User: What surface of the target does this minibinder cover? The target is a flavin reductase from Eubacteriales.

Target sequence: MDLKRLGQISDSFNLQMPKGVFLSARDEDKDNVMTIGWGSIGVMWGKPVLTVVVRYSRYTAELLKNSDVFTVSVPKAGDMKEELRICGKVSGRDMDKFEKAGLTKAQGRTVNAPVILGCETQFECKILYRQSMEPNLLDGEIDKRHYTDHDYHVFYIGEIVDCY

Starting binder: SRRKRRLERDAERLYREMVESGVSETKVEMVMEILARLLRVKNYDKAEEIIEYFLEKLKEEREKQ

This is the structural model for those sequences.
Amino acid sequence: MDLKRLGQISDSFNLQMPKGVFLSARDEDKDNVMTIGWGSIGVMWGKPVLTVVVRYSRYTAELLKNSDVFTVSVPKAGDMKEELRICGKVSGRDMDKFEKAGLTKAQGRTVNAPVILGCETQFECKILYRQSMEPNLLDGEIDKRHYTDHDYHVFYIGEIVDCY
Amino acid sequence: SRRKRRLERDAERLYREMVESGVSETKVEMVMEILARLLRVKNYDKAEEIIEYFLEKLKEEREKQ
């Protein structure tokens, strides 16, 4: 993915992110989708990257222990609101979220993880760096506002190896 | 220090209780890594807060069945 393309898609990504996008991962024969509302798109190490965060209590975090890839599927603005709601609330540990939310998945064309058909943009990513959030390094007001249950996030920085 | 050693014992107790209560392996590992880093940098107040929170949550879950 070249940097000109990255610039062209960054505005739509950033506008949709707070309304929700789909993060998917796979570990062998197990896969999952979840809604995320926090992340970033940019350049790190001279590469186009996505940064996503997953609370360590979520099933997706378990899948990502044994996988070096993930996908992000971005719905069209205003689309898939109910699907985003379901994938943000229920645990894939207990059910097939794709089926529960009525999502059609396909195999990623570059990485071994599912993508969500019907979304406007697919990002397929290879993880370059992962880091559990360290509360000692976190701004105190953010900690008080977002982590009263101490369910901190893991950061995943992935190179965008395919985007369509 | 004496506080550090006490908190290390409390963290081990929390570890055992999380495992015995069926908390996912990923969550156990992440909580224990966070506590280890806080103890390493001597942020004992935050480490204690987190340990007490999870011990109380586990107690509440047992009492609810």

Expert: The binder's second helix runs from the target's Y56, E62 and K65 to the stretch from S132 to N136. Its third helix faces D143 and the loop carrying H150. Every residue I mention from position 56 upward is the target's, and the rest are the binder's. Structures and outcomes here are model predictions, so experiments could show something different.

User: Is I34R/E49F likely to hurt the interaction?

Expert: Yes, it is predicted to hurt badly. The binder's I34 rests against the target's Y56, P135 and Y152, and E49 against H150. The variant has no reliable placement, so its contacts are unknown. Arginine may be too large and charged for a spot lined with rings, but either substitution could be responsible.

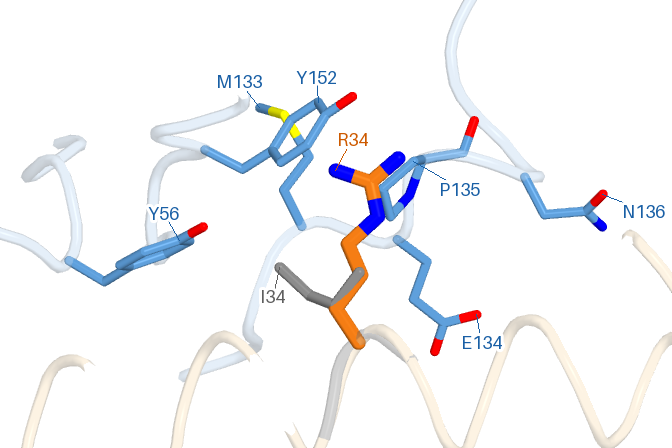
I34R, laid onto the earlier design's pose near Y56, P135 and Y152, with the old side chain gray, the new one orange and target residues blue. Throughout, dashed lines are the polar contacts of just the one model drawn; the text goes by what most predictions agree on, which may be fewer bonds.

User: Does K27L/L38Y lose or gain affinity relative to the best design so far?

Expert: It loses a great deal of predicted affinity. Beforehand, K27 lies against the target's Y56 and L38 against N136; afterward, the binder's position is uncertain. Tyrosine could be too bulky at 38, though this design doesn't separate the substitutions.

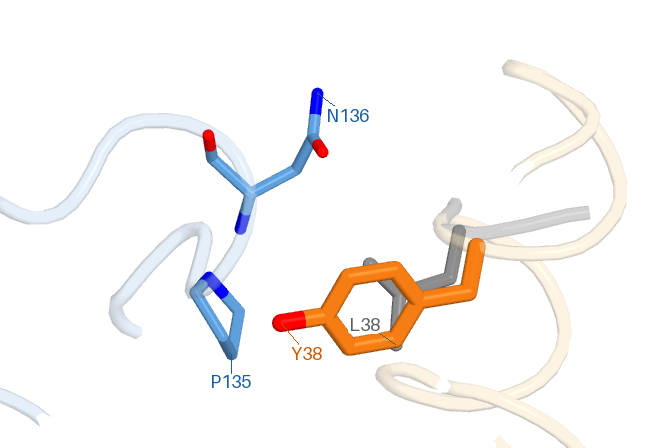
L38Y beside the target's P135 and N136.

User: Does K46Y retain less affinity than the best design so far?

Expert: Yes, far less is predicted, and no dependable binding geometry emerges. K46, on the third helix, forms a salt bridge with the target's D143. Tyrosine gives up the positive charge and adds a rigid ring, and both may contribute.

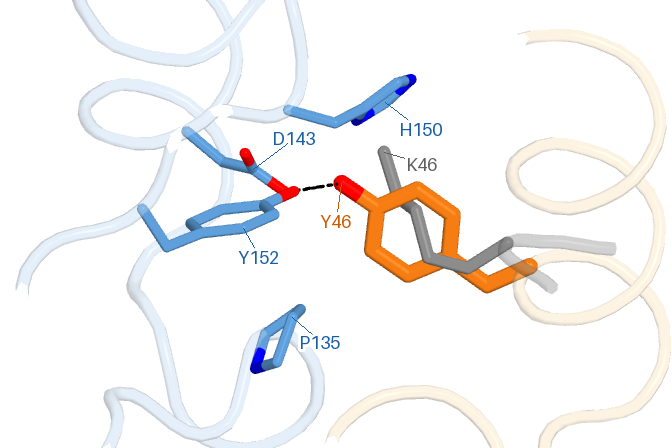
K46Y near the target's D143, H150 and Y152.

User: Claim: K27I/R37Y binds better than the best design so far. Agree or disagree?

Expert: Disagree; it is expected to bind far worse. The substitutions replace K27, which touches the target's Y56, and R37, which pairs with E134 and hydrogen-bonds to the S132 backbone. Tyrosine cannot form that salt bridge, but without a trustworthy pose the cause stays open. The starting design remains the reference.

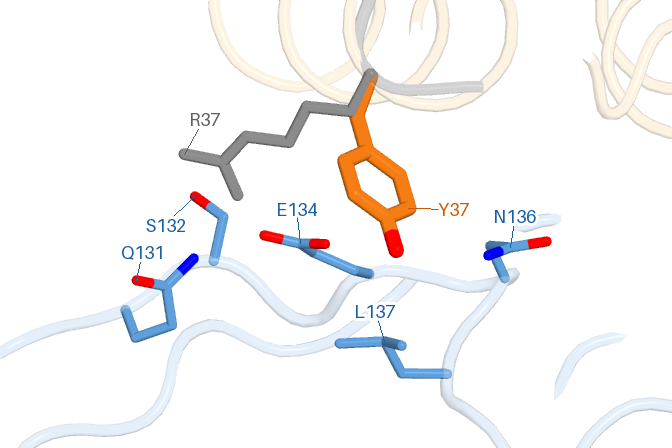
R37Y, laid onto the earlier design's pose near the target's S132 and E134.

User: True or false: E29Q/E49S changes binding very little.

Expert: False; predicted binding deteriorates. Neutral glutamine turns the salt bridge between E29 and the target's K65 into a hydrogen bond. Short serine only grazes H150, where E49 sits snugly. Either change could account for the loss.

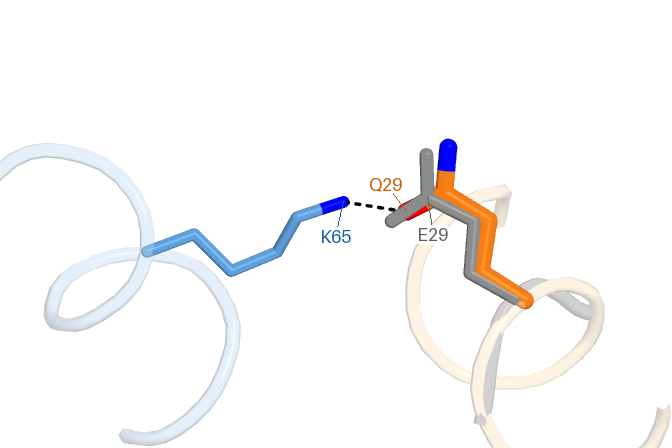
E29Q beside the target's K65.

User: Is K27Q/V31A likely to weaken the interaction?

Expert: No, the prediction stays about the same. Q27 keeps lysine's contact with the target's Y56 and also reaches S57, while A31 nearly loses valine's contact with Y56. The effects may be small or may cancel, and neither substitution is kept.

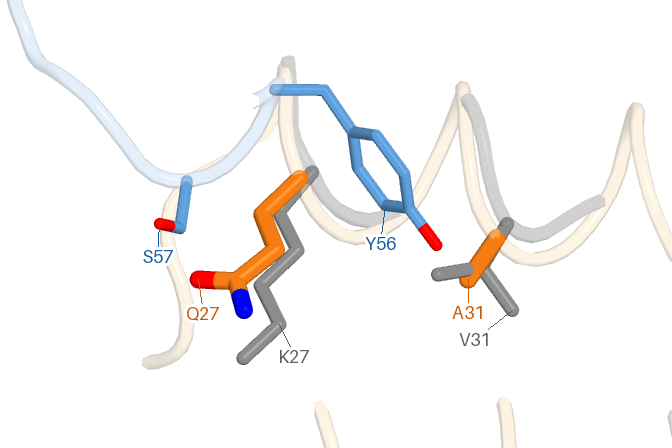
K27Q/V31A beside the target's Y56 and S57.

User: Does K27E/M30Y gain or lose affinity?

Expert: It gains a great deal of predicted affinity and becomes the best design so far. M30 touches only the target's Y56, whereas Y30 also reaches K65, S132 and V154. Position 27 shifts from Y56 to S57, and the binder's E33 and R37 gain hydrogen bonds to S132. The broad ring plausibly fills space that methionine leaves open, though the credit belongs to the pair.

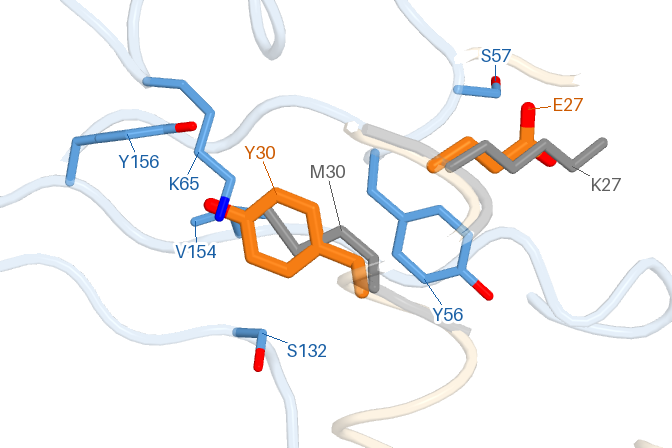
K27E/M30Y among the target's Y56, S57, K65, S132 and V154.

User: Does E27D/E49I retain less affinity than this new best design?

Expert: Yes, much less, according to the prediction. The shorter D27 meets the target's Y56 in place of S57, and branched I49 hardly reaches H150. The binder's T26 also loses A61 and K65, and R37 loses a hydrogen bond to S132. These scattered losses suggest that the binder sits differently.

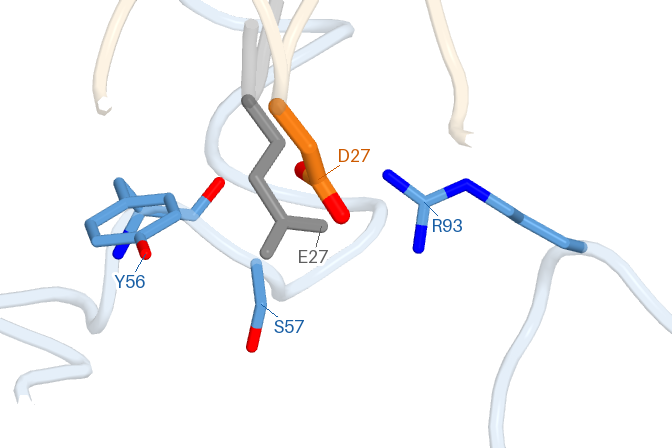
E27D near the target's Y56, S57 and R93.

User: Claim: E27L/R37H is a better binder than the best design so far. Agree or disagree?

Expert: Disagree; it is predicted to be about equal and isn't kept. L27 touches the target's Y56 as well as S57. H37 stays against E134, with a hydrogen bond replacing arginine's salt bridge, while the bonds from positions 33 and 37 to S132 disappear. Arginine's polar network thus seems dispensable here, unless leucine compensates.

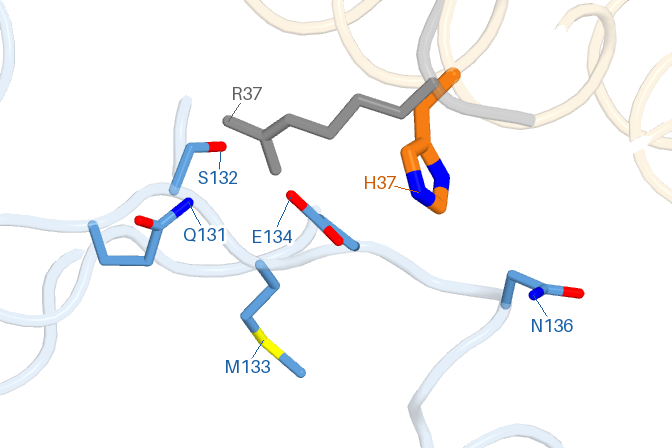
R37H near the target's S132 and E134.

User: True or false: I34A makes little difference to binding.

Expert: False; predicted binding improves, and A34 is carried forward. Isoleucine touches the target's Y56, P135 and Y152, while alanine keeps only P135. The binder's L38, one helical turn away, now reaches P135 too. A smaller side chain may let the helix settle closer, which would also fit the poor result of the design containing R34.

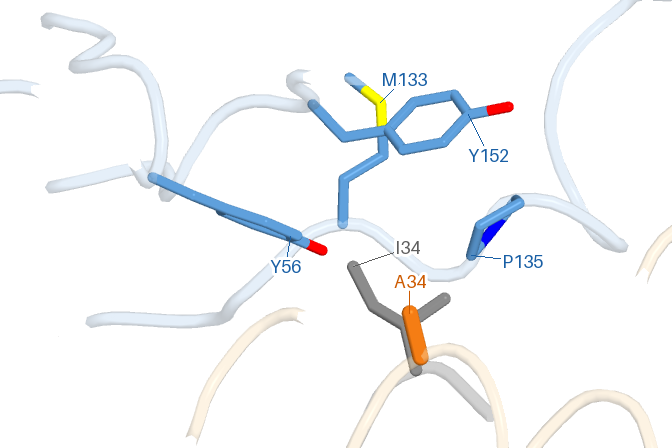
I34A near the target's Y56, P135 and Y152.

User: Would K42G hurt the interaction?

Expert: No, it is predicted to stay much the same. Position 42 is in the loop between the binder's second and third helices, and neither lysine nor glycine makes lasting contact with the target. K42 stays.

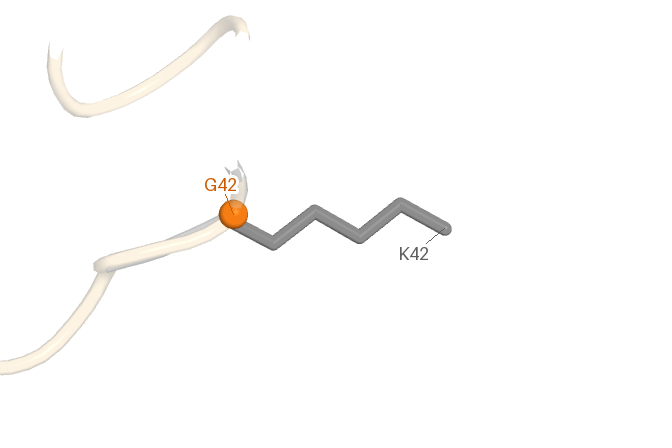
K42G, with no target residue close enough to be drawn.

User: Does S24A/Y30F lose or gain affinity?

Expert: Neither, in the prediction, so it isn't adopted. Both substitutions remove a hydroxyl. A24 loses serine's hydrogen bond to the target's E62, only brushing that residue and R93. F30 keeps Y56, S132 and V154 but loses K65. The binder's T26 also leaves A61, and E33 and R37 drop hydrogen bonds to S132. The contacts don't explain why the outcome holds level.

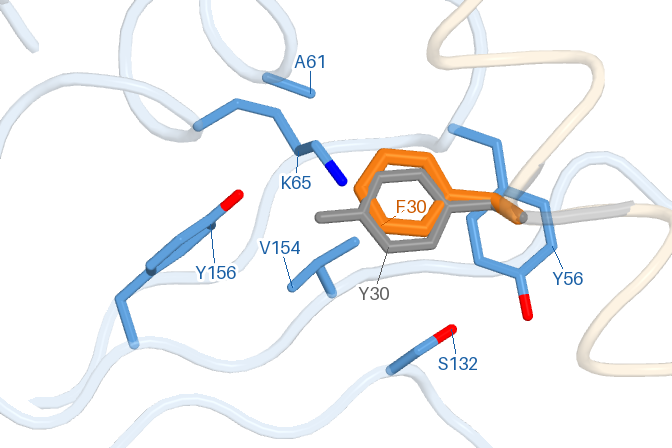
Y30F among the target's Y56, K65, S132 and V154.

User: Does N43D/Y53L retain less affinity than the best design so far?

Expert: Yes, the predicted drop is large. N43, in the binder's loop, hydrogen-bonds to the target's N136, but aspartate, whose side chain cannot donate such a bond, scarcely touches it. Y53 covers D149 and H150, while the smaller leucine reaches only H150. E33 and R37 lose hydrogen bonds to S132 as well. Either substitution could carry the cost.

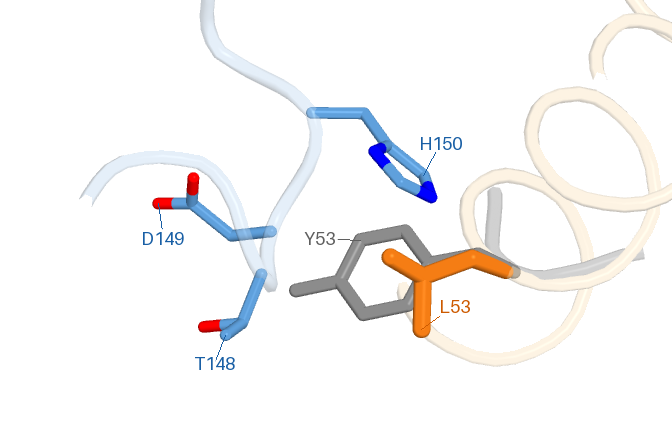
Y53L beside the target's T148, D149 and H150.

User: Claim: V28T/R37T binds better than the best design so far. Agree or disagree?

Expert: Agree, it is predicted to bind better, and both substitutions are kept. Position 28 has no stable target contact before or after. T37 still touches the target's E134 but gives up arginine's salt bridge, and positions 33 and 37 no longer bond to S132. The binder's R40 now pairs with E134. Threonine may make room for that partner, although an indirect effect of T28 remains possible.

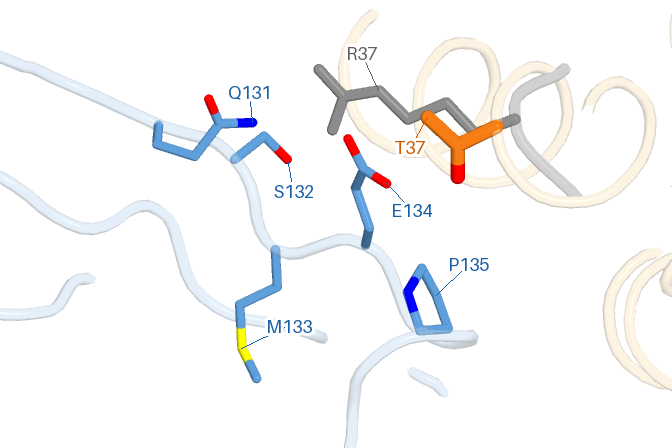
R37T near the target's S132, E134 and P135.

User: True or false: L38I/R40M changes binding very little.

Expert: False; predicted binding deteriorates sharply. L38 touches the target's P135 and N136, while isoleucine, branching closer to the backbone, keeps only P135. Uncharged M40 loses the salt bridge to E134 and finds no lasting replacement. With threonine at 37, that acid is left without a charged partner, which may explain part of the loss.

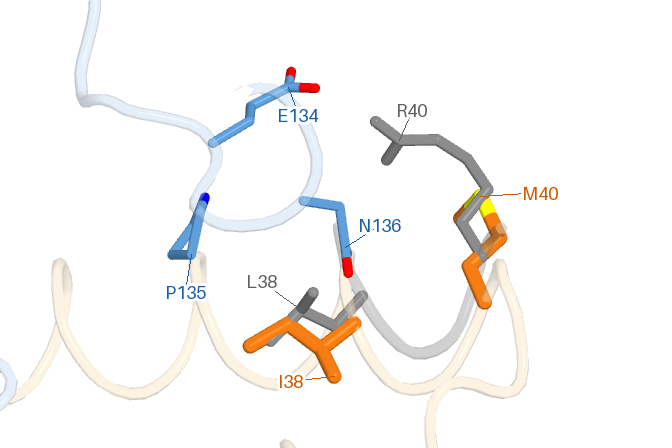
L38I/R40M beside the target's E134, P135 and N136.

User: Is K46P likely to hurt the interaction?

Expert: Yes, the prediction is worse. The salt bridge to the target's D143 disappears, and proline makes no consistent contact. Proline can also disturb a helix, but since tyrosine here is unfavorable too, the missing charge is a plausible shared cause.

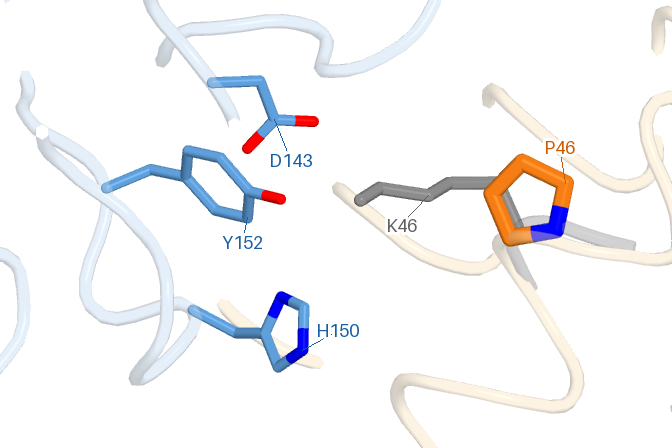
K46P near the target's D143, H150 and Y152.

User: Does S24Y lose or gain affinity?

Expert: It loses predicted affinity. In the loop before the second helix, tyrosine trades serine's hydrogen bond to the target's E62 for contact with R93. The distant R40 salt bridge to E134 also goes. Since the design containing A24 holds level, the ring's bulk may matter more than the lost hydrogen bond.

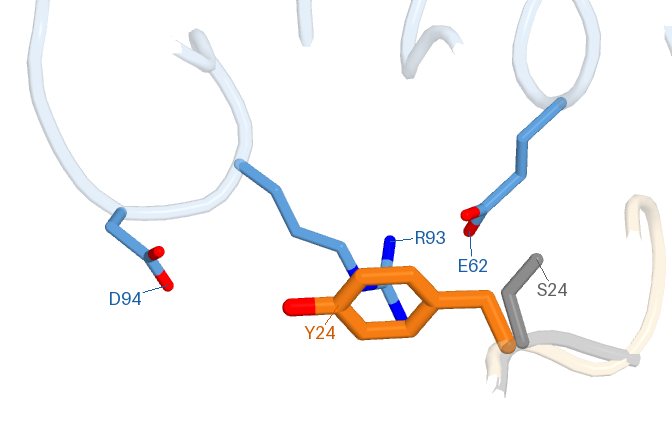
S24Y near the target's E62, R93 and D94.

User: Does Y30F alone retain less affinity than the best design so far?

Expert: Yes, less is predicted. Phenylalanine keeps the target's Y56, S132 and V154 but loses K65, and R40 no longer pairs with E134. Tyrosine's hydroxyl seems useful here, perhaps by extending the ring's reach. That benefit may depend on context, since S24A/Y30F is about neutral in an earlier background.

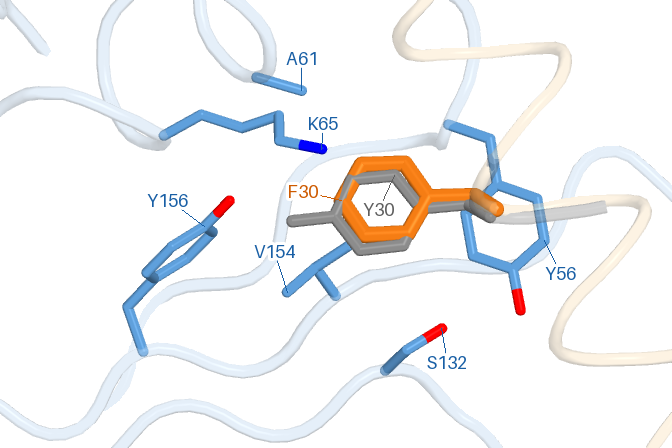
Y30F near the target's Y56, A61, K65 and V154.

User: Which design is best overall?

Expert: The one carrying K27E/V28T/M30Y/I34A/R37T. It is predicted to bind far better than the start, with a confidently modelled interface.

Final binder: SRRKRRLERDAERLYREMVESGVSETETEYVMEALATLLRVKNYDKAEEIIEYFLEKLKEEREKQ

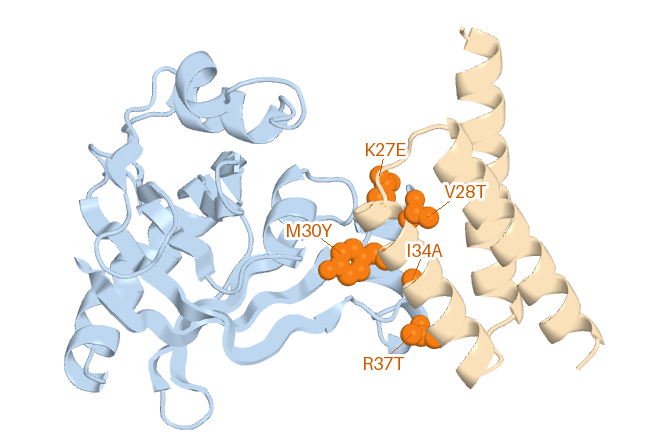
The whole final complex, with the target pale blue, the binder pale orange and the side chains that differ from the start as orange spheres.

User: What does this target want from a binder?

Expert: Along the second helix, the predictions favor tyrosine at 30 against the target's Y56, K65, S132 and V154, and a small side chain at 34 against P135. They also favor threonine at 37 with arginine at 40 to pair with E134, and leucine at 38 across P135 and N136. On the third helix, they favor lysine at 46 opposite D143.

The best design also keeps S24 and T26 by the target's E62, E29 paired with K65, V41 and N43 on N136, and E49, I50, Y53 and F54 around H150. Their individual contributions aren't isolated. Position 42 appears tolerant, and the best choice at 27 is unsettled, since E27 lies near the like-charged D151.

The predictions argue against tyrosine at 24, phenylalanine at 30 in the final background, and tyrosine or proline at 46. With less certainty, because the substitutions come in pairs, they discourage bulk at 34 or 38, removing the charge at 29 or 40, and weakening the contacts with the target's N136 and H150 loop.